Substitutions in a nanobody designed against an Acinetobacter isomerase

The target is 5-carboxymethyl-2-hydroxymuconate isomerase from Acinetobacter. The site is formed by two helical stretches and the loops that follow them.

Target sequence: MPQMFIDYSDNIQNLDQKKLMLGLNHALFDTGLVSDAHDIKSRIQSVSDYLIGFGDNQQAFIFVRLQGLSGRSEEQKNLMTENLSQFLQSFQDYSAQGLEIQLCVEFAEMPREIYKKVFVKK

Starting nanobody (VHH): EVQLVESGGGLVQPGGSLRLSCAASGFDFEVSSMSWVRQAPGKGLEWIGRIWYGGLTNYNPSLKSLVTISRDNSKNTLYLQMNSLRAEDTATYYCARGGSPLGGAIYWGQGTTVTVSS

The predicted pose of the binder on its target:
């Protein structure tokens, strides 16, 4: 763990999904709070069925959830979400003319004792 | 392996300008945030600023009017432009991958020394 879940409204066009995920993974790893970069698992979805407020606006969103194990301080969690937010603000490899974009980042905590990971070689 | 090599330091007169460079290799420079940090003789580390993908910058408020951080992703090079230099800007200047005012930089260069003196 960590797990990174990324959703964006599909009125954002031509988004470079791989570069967004790579940049977010680097932003997280560069906090120094993740011991192995290979533990970061990211996935991204373009969402076609979305609604922002009452639909009477020209808005879009990019949402990032970082799911991490319990045991970090509030300062450490804030460093992680701030780094992700800063990269997300800096990322411009998409087309969204005329839209106001909400860039959202959250940390979701998972109890350490109920997380399982094993390696299987194929 | 990650390597960061600073250059461009030297002796400069008060009021002068200097541009430092940092050559980076061994990682995805383009998507990484990069920082400049300095250490004056006998003093602690002072964070100068940080540049993100796409050019977004954050600066130490006390230095914001004196410095500009830029990057050239095609050359894997980070820059620090310093203007109106004063004797108190004498320091060893380091580039770092990542880093914040709270610390946390993983990889550092060996530094380049700037001396501001008449």
């Amino acid at each position: 763990m960590p797990q990174m879940f990324i959703d964006y409204s599909d009125n954002i066009q031509n988004l470079d999904q791989k570069k967004l995920m790579l940049g977010l993974n680097h932003a997280l790893f560069d906090t120094g709070l993740v011991s192995d970069a290979h533990d970061i698992k990211s996935r991204i979805q373009s969402v076609s069925d979305y609604l922002i407020g009452f639909g009477d606006n020209q808005q879009a969103f990019i949402f990032v959830r970082l799911q991490g194990l319990s045991g970090r301080s509030e300062e450490q969690k804030n460093l992680m979400t701030e780094n992700l937010s800063q990269f997300l603000q800096s990322f411009q490899d998409y087309s969204a003319q005329g839209l106001e974009i909400q860039l959202c980042v959250e940390f979701a905590e998972m109890p350490r004792e109920i997380y399982k990971k094993v390696f299987v070689k194929k | 392996e990650v390597q960061l090599v600073e250059s461009g330091g030297g002796l400069v007169q008060p009021g002068g300008s200097l541009r430092l460079s940092c050559a980076a290799s061994g990682f995805d420079f383009e998507v990484s945030s990069m920082s400049w940090v300095r250490q004056a003789p006998g003093k602690g580390l002072e964070w100068i600023g940080r540049i993100w993908y796409g050019g977004l910058t954050n600066y130490n408020p006390s230095l914001k009017s004196l410095v500009t951080i830029s990057r050239d992703n095609s050359k894997n090079t980070l820059y620090l432009q310093m203007n109106s230099l004063r004797a108190e800007d004498t320091a060893t200047y380091y580039c770092a991958r990542g880093g914040s005012p709270l610390g946390g930089a993983i990889y550092w260069g060996q530094g380049t020394t700037v001396t501001v003196s008449s």

One stretch of the target carries Lys19, Leu22, Gly23, His26, Phe29 and Asp30, followed by Gly32 in a loop. The other carries Asn83, Gln86, Phe87, Gln89 and Ser90, followed by loop residues Phe91 and Asp93. Numbering is sequential along each chain rather than by an antibody scheme, and every substitution is in the binder. All structures and outcomes here come from computed predictions, not from measurements.

1. What does D28Q do in CDR1? Result: The modelled interaction gets weaker. Binder Asp28 rests against target Leu22 and His26 and hydrogen-bonds to the histidine. Glutamine is longer and uncharged, which may disturb that fit, but the variant cannot be placed reliably enough to tell.

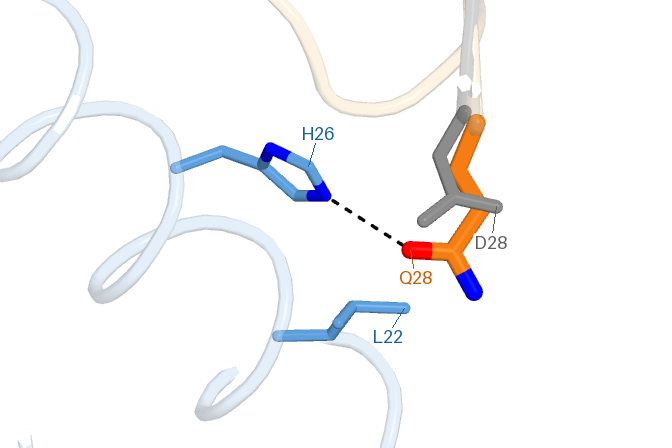
D28Q beside target Leu22 and His26, with the old side chain gray, the new one orange and target residues blue. Each close-up shows one of several predicted models, with close polar atoms joined by dashes; the text follows the consensus of the predictions, so the two can differ.

2. How does Y53Q in CDR2 fare? Result: The modelled interaction is about the same, and the starting design is kept. Binder Tyr53 lies against target Lys19, Phe87, Ser90, Phe91 and Asp93, with a backbone hydrogen bond to Ser90 and a hydrogen bond to Asp93. Glutamine retains both bonds but packs only against Phe91. New hydrogen bonds from binder Trp52 and Gly54 to target Gln86 and Ser90 may offset the lost packing.

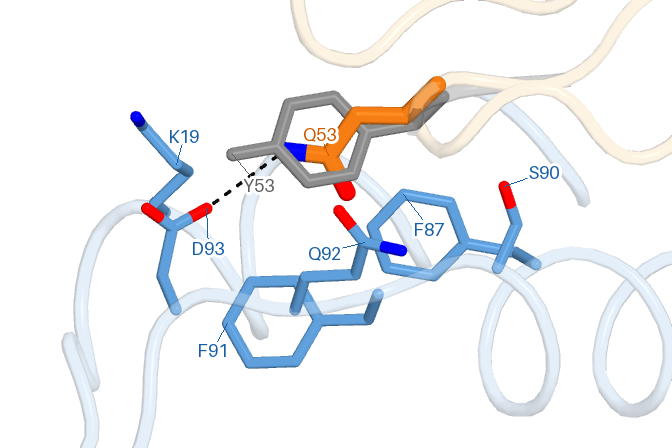
Y53Q with target Lys19, Phe87, Ser90, Phe91 and Asp93.

3. What about Y53K at the same position? Result: The substitution is computed to be strongly unfavorable. No dependable structure emerges to compare with the tyrosine's contacts. Since glutamine is tolerated, losing the ring is unlikely to be the whole cause; a positive charge near target Lys19 may contribute.

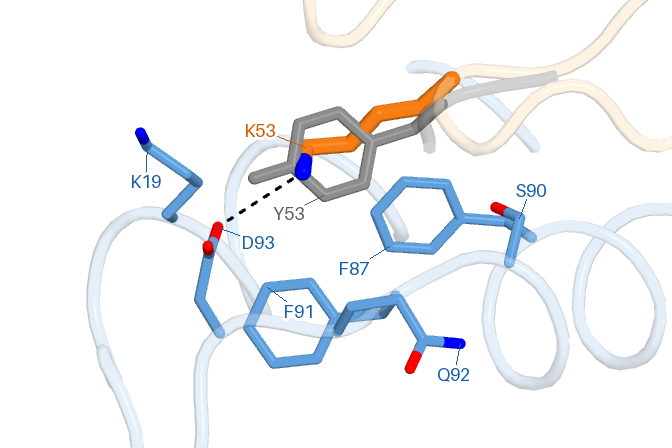
Y53K with target Lys19, Phe87, Ser90, Phe91 and Asp93.

4. What follows from W52S in CDR2? Result: The modelled interaction gets much weaker. Binder Trp52 spreads its rings over target Asn83, Gln86 and Phe87. Serine is probably too small to cover this helical surface, although the variant's placement is uncertain.

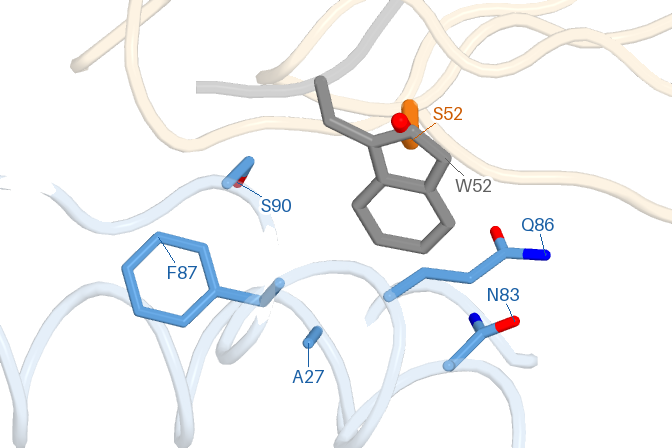
W52S with target Asn83, Gln86 and Phe87.

5. How does the design respond to E30A in CDR1? Result: The change is computed to be unfavorable. Binder Glu30 forms a salt bridge with target Lys19. Alanine has neither the charge nor the reach for this, though without a reliable structure the cause remains open.

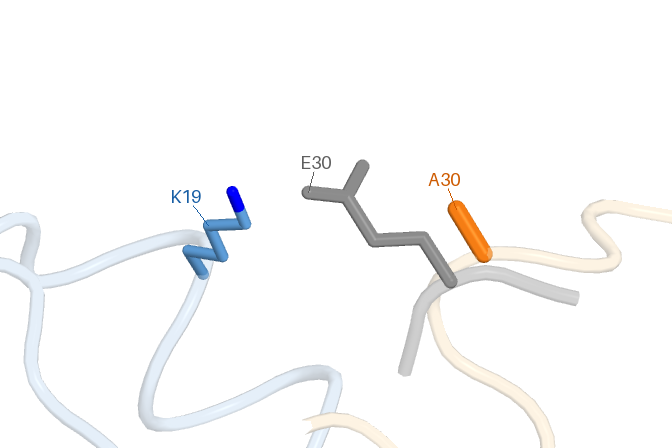
E30A beside target Lys19.

6. What happens with E30Y? Result: The modelled interaction holds level, so the substitution is not adopted. Tyrosine trades the salt bridge for packing against target Lys19, whose long hydrocarbon stem can support a ring. This suggests that the position does not strictly need a negative charge.

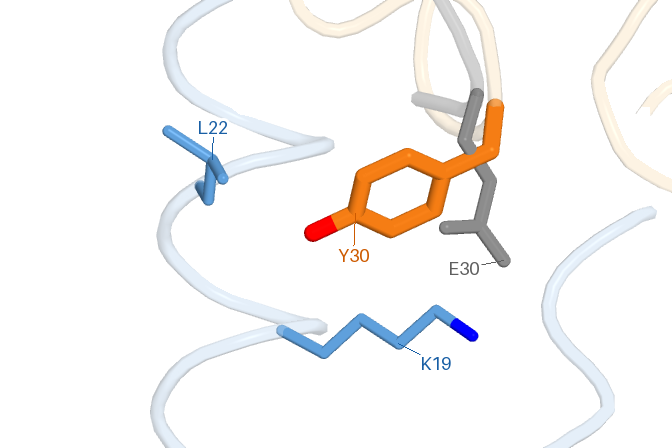
E30Y with target Lys19 and Leu22.

7. What is the effect of V31W in CDR1? Result: The change is computed to be roughly neutral and is not kept. Binder Val31 sits against target Lys19, Leu22, Gly23 and His26, and tryptophan also reaches Phe87. Binder Ser33 gains hydrogen bonds to target Asp30. Losses may cancel these gains: the binder gives up Asp28's hydrogen bond, Glu30's salt bridge and Trp52's contact with target Phe87.

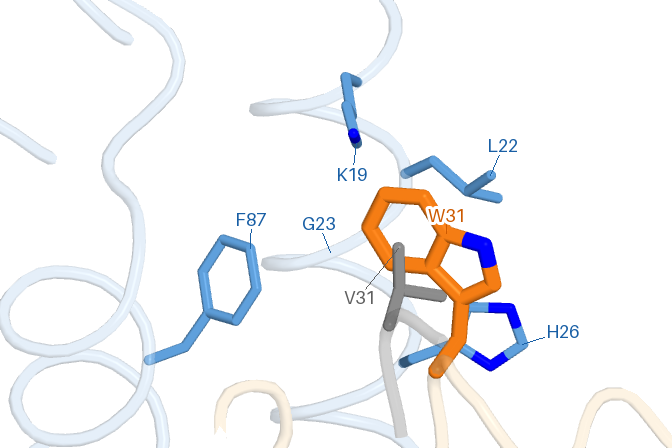
V31W with target Lys19, Leu22, Gly23, His26 and Phe87.

8. How does E30Q compare with the best design so far? Result: The modelled interaction becomes much weaker. Glutamine resembles glutamate in shape but cannot form the salt bridge to target Lys19, and the variant has no trustworthy placement. Uncharged tyrosine is tolerated here, so the lost charge does not explain so large a drop.

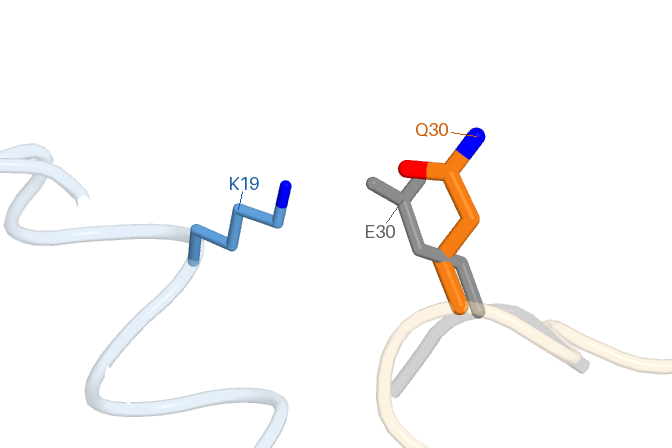
E30Q beside target Lys19.

9. What does L56S do in CDR2? Result: It is computed to be unfavorable. Binder Leu56 only grazes target Gln86, Gln89 and Ser90, and the serine's contacts cannot be established. Leucine may supply nonpolar cover at the rim or support its own loop, but such light contact settles little.

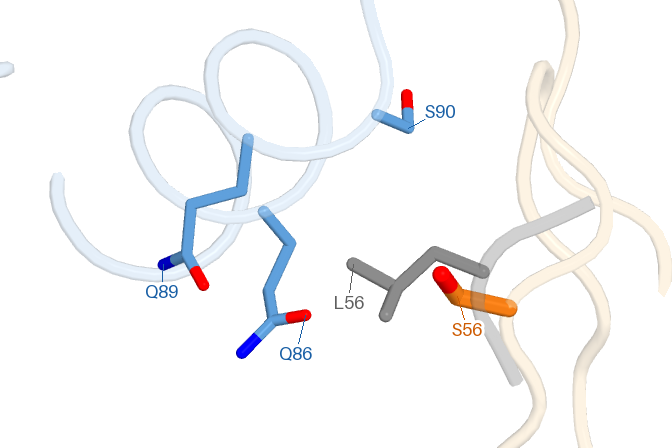
L56S with target Gln86, Gln89 and Ser90.

10. How does R97T in CDR3 fare? Result: The modelled interaction is essentially unchanged, and arginine stays. Binder Arg97 leans on target Asp30 and forms a salt bridge with it, whereas threonine hardly reaches it. The bridge may be worth little overall, perhaps because pairing charges costs them some of their contact with water.

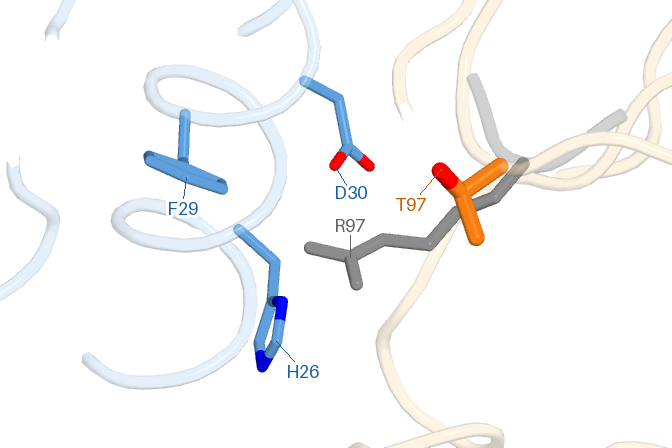
R97T with target His26, Phe29 and Asp30.

11. What comes of S32A in CDR1? Result: The modelled interaction gets stronger, making this variant the best design so far and the base for further substitutions. Binder Ser32 merely brushes target His26 and Asp30, and alanine has no persistent target contact. The contacts do not explain the gain; a small nonpolar side chain might suit the loop's shape better.

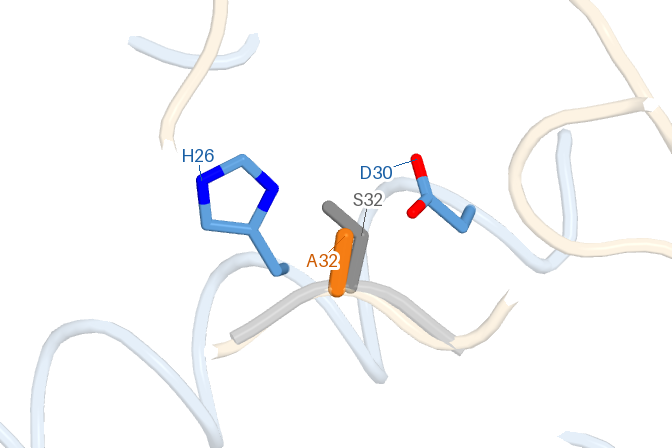
S32A with target His26 and Asp30.

12. What does E30P do on this background? Result: It is computed to be strongly unfavorable. The salt bridge to target Lys19 disappears, and proline makes no lasting contact in its place. Binder Asp28 and Val31 both come away from target Leu22, and Val31 also from target Gly23. Although binder Ser33 gains hydrogen bonds to target Asp30, these losses suggest that proline's constrained backbone distorts CDR1.

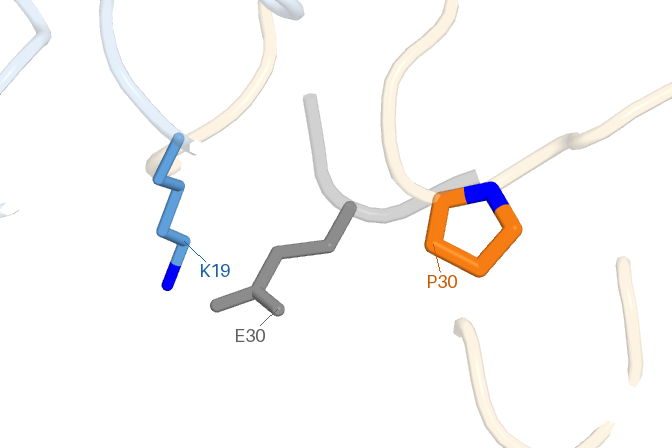
E30P beside target Lys19.

13. What is the effect of G98S in CDR3? Result: The modelled interaction gets weaker. Binder Gly98 scarcely meets target Asp30, while serine presses against it and hydrogen-bonds to its backbone. The added contacts do not account for the decline. The loop may need glycine's flexibility or small size.

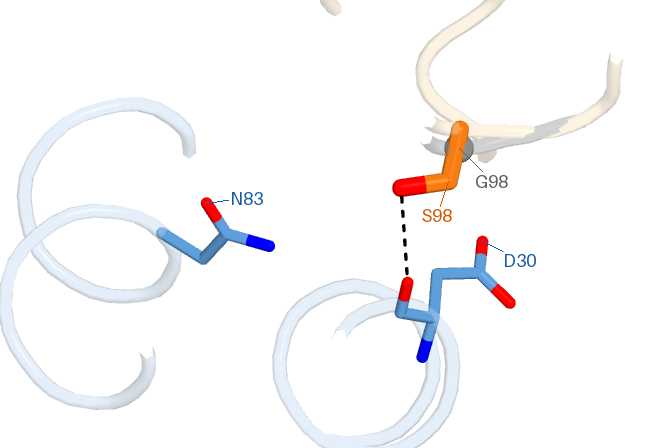
G98S with target Asp30 and Asn83.

14. How does the design respond to I106V in CDR3? Result: The substitution is computed to be unfavorable. Binder Ile106 contacts target Phe29 and Gly32, whereas valine contacts target Phe29 and Asp30. Being one carbon smaller, valine may cover the end of this helix less well.

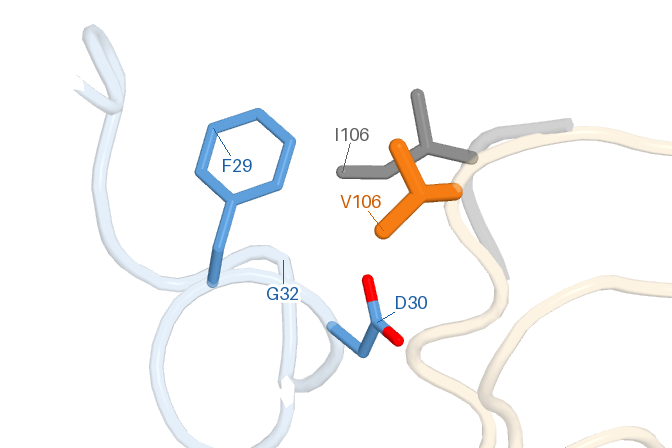
I106V with target Phe29, Asp30 and Gly32.

15. What happens with D28A in CDR1? Result: The modelled interaction weakens. In the best design so far, binder Asp28 rests on target Leu22 without its earlier hydrogen bond to target His26. Alanine only skims both residues, so lost packing is a plausible cause.

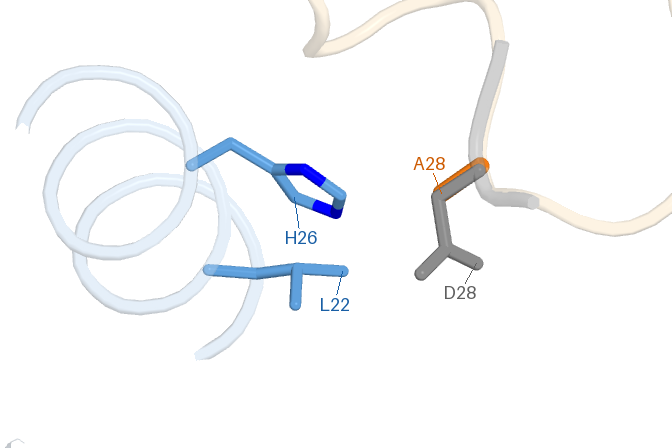
D28A with target Leu22 and His26.

16. What about D28Y? Result: It is computed to be about neutral, and aspartate stays. Tyrosine preserves the contact with target Leu22, which suggests that charge is dispensable here. Having enough reach cannot be the whole requirement, however, given the earlier outcome with glutamine.

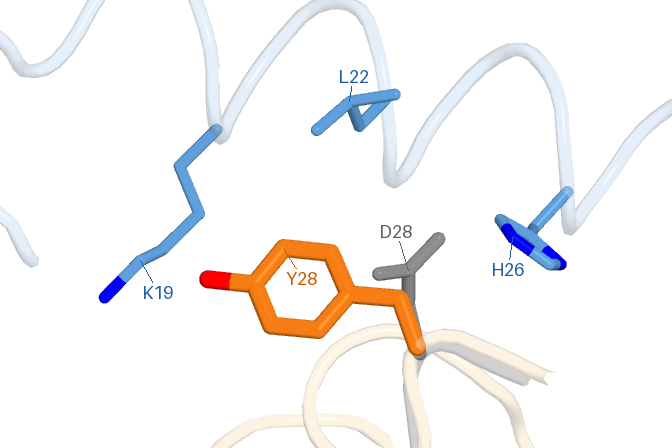
D28Y with target Lys19, Leu22 and His26.

17. How does V31F in CDR1 fare? Result: The modelled interaction gets stronger, and V31F joins S32A in the best design so far. Like valine, phenylalanine contacts target Lys19, Leu22, Gly23 and His26, but its ring may better fill the space over the glycine. Binder Ser33 gains hydrogen bonds to target Asp30, while binder Asp28 leaves target Leu22, and binder Glu30 and Tyr53 lose their contacts with target Lys19. Tryptophan brings the same Ser33 bonds without a net gain, so ring size may matter, although that variant lacks S32A.

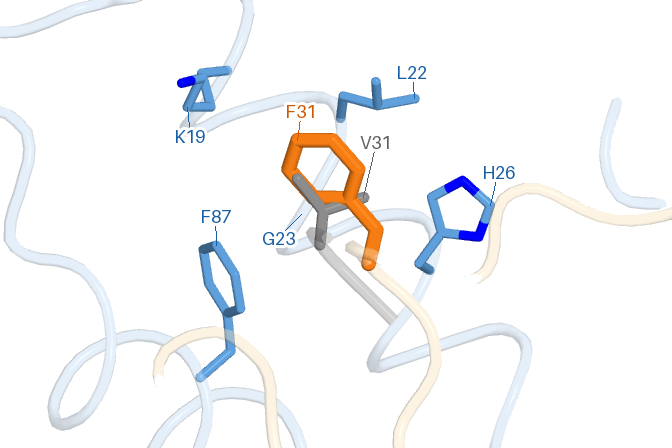
V31F with target Lys19, Leu22, Gly23, His26 and Phe87.

18. What follows from P101E in CDR3? Result: The modelled interaction stays much the same, and proline is retained. Neither residue holds a consistent contact with the target, which probably explains why such different side chains are tolerated.

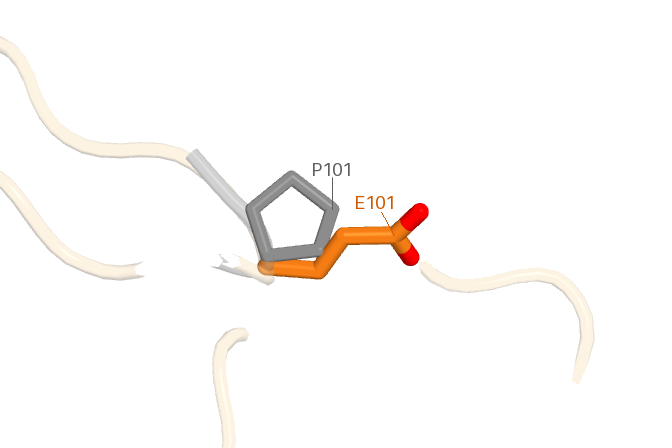
P101E, with no target residue near enough to be drawn.

19. What does I106E do in CDR3? Result: The change is computed to be strongly unfavorable. Binder Ile106 now lies against target Phe29, while glutamate finds no stable contact, and binder Arg97 stops packing against target Asp30. A carboxylate probably suits neither the aromatic ring nor the acid beside it. Hydrogen bonds gained from binder Arg50 and Tyr53 to target Asn83 and Lys19 do not make up the loss.

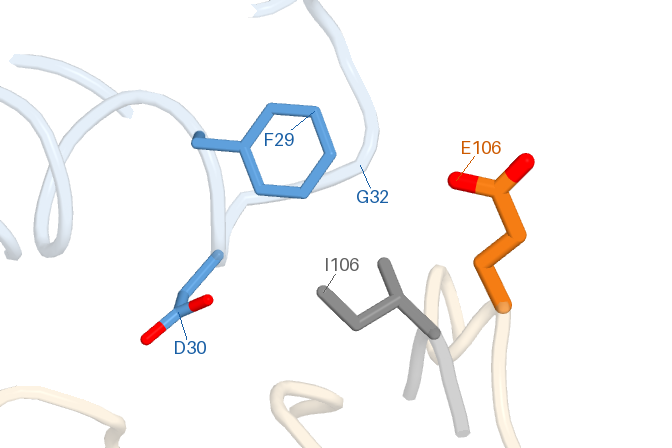
I106E with target Phe29, Asp30 and Gly32.

The best design overall is S32A+V31F. Its modelled interaction is much stronger than that of the starting design, and its interface is predicted with confidence.

Final sequence: EVQLVESGGGLVQPGGSLRLSCAASGFDFEFASMSWVRQAPGKGLEWIGRIWYGGLTNYNPSLKSLVTISRDNSKNTLYLQMNSLRAEDTATYYCARGGSPLGGAIYWGQGTTVTVSS

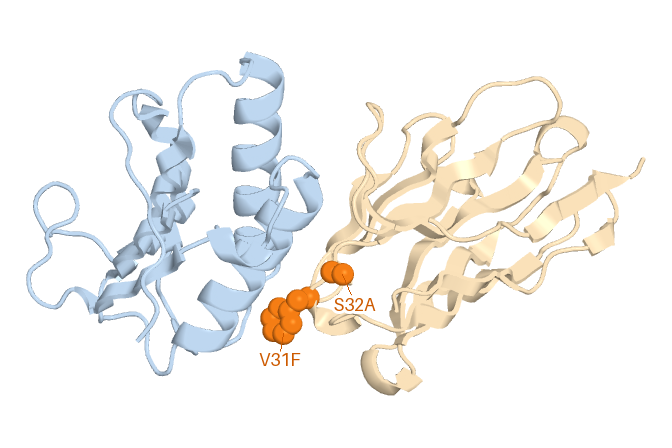
The whole final complex, with the target pale blue, the binder pale orange and the S32A+V31F side chains as orange spheres.

What does this target want from a binder? In CDR1, the predictions favor phenylalanine at position 31, covering target Lys19, Leu22, Gly23 and His26, and alanine at 32. Next to these, binder Ser33 hydrogen-bonds to target Asp30. In CDR3, they favor nonpolar isoleucine at 106 against target Phe29, and glycine at 98. Binder Arg97 engages target His26, Phe29 and Asp30, although threonine does about as well in the starting design.

On the other helix, the predictions favor a broad aromatic side chain at binder position 52, over target Asn83 and Gln86, and leucine at 56, against target Ser90. Binder position 53 appears to suit an uncharged hydrogen-bonding residue that reaches target Asp93, with tyrosine also covering target Phe87 and Phe91.

The predictions argue against shrinking binder residues 52, 56 or 106, and against lysine at 53 or glutamate at 106. Binder positions 28 and 30 accept their original acids or tyrosine, but alanine and glutamine are disfavored at both, as is proline at 30.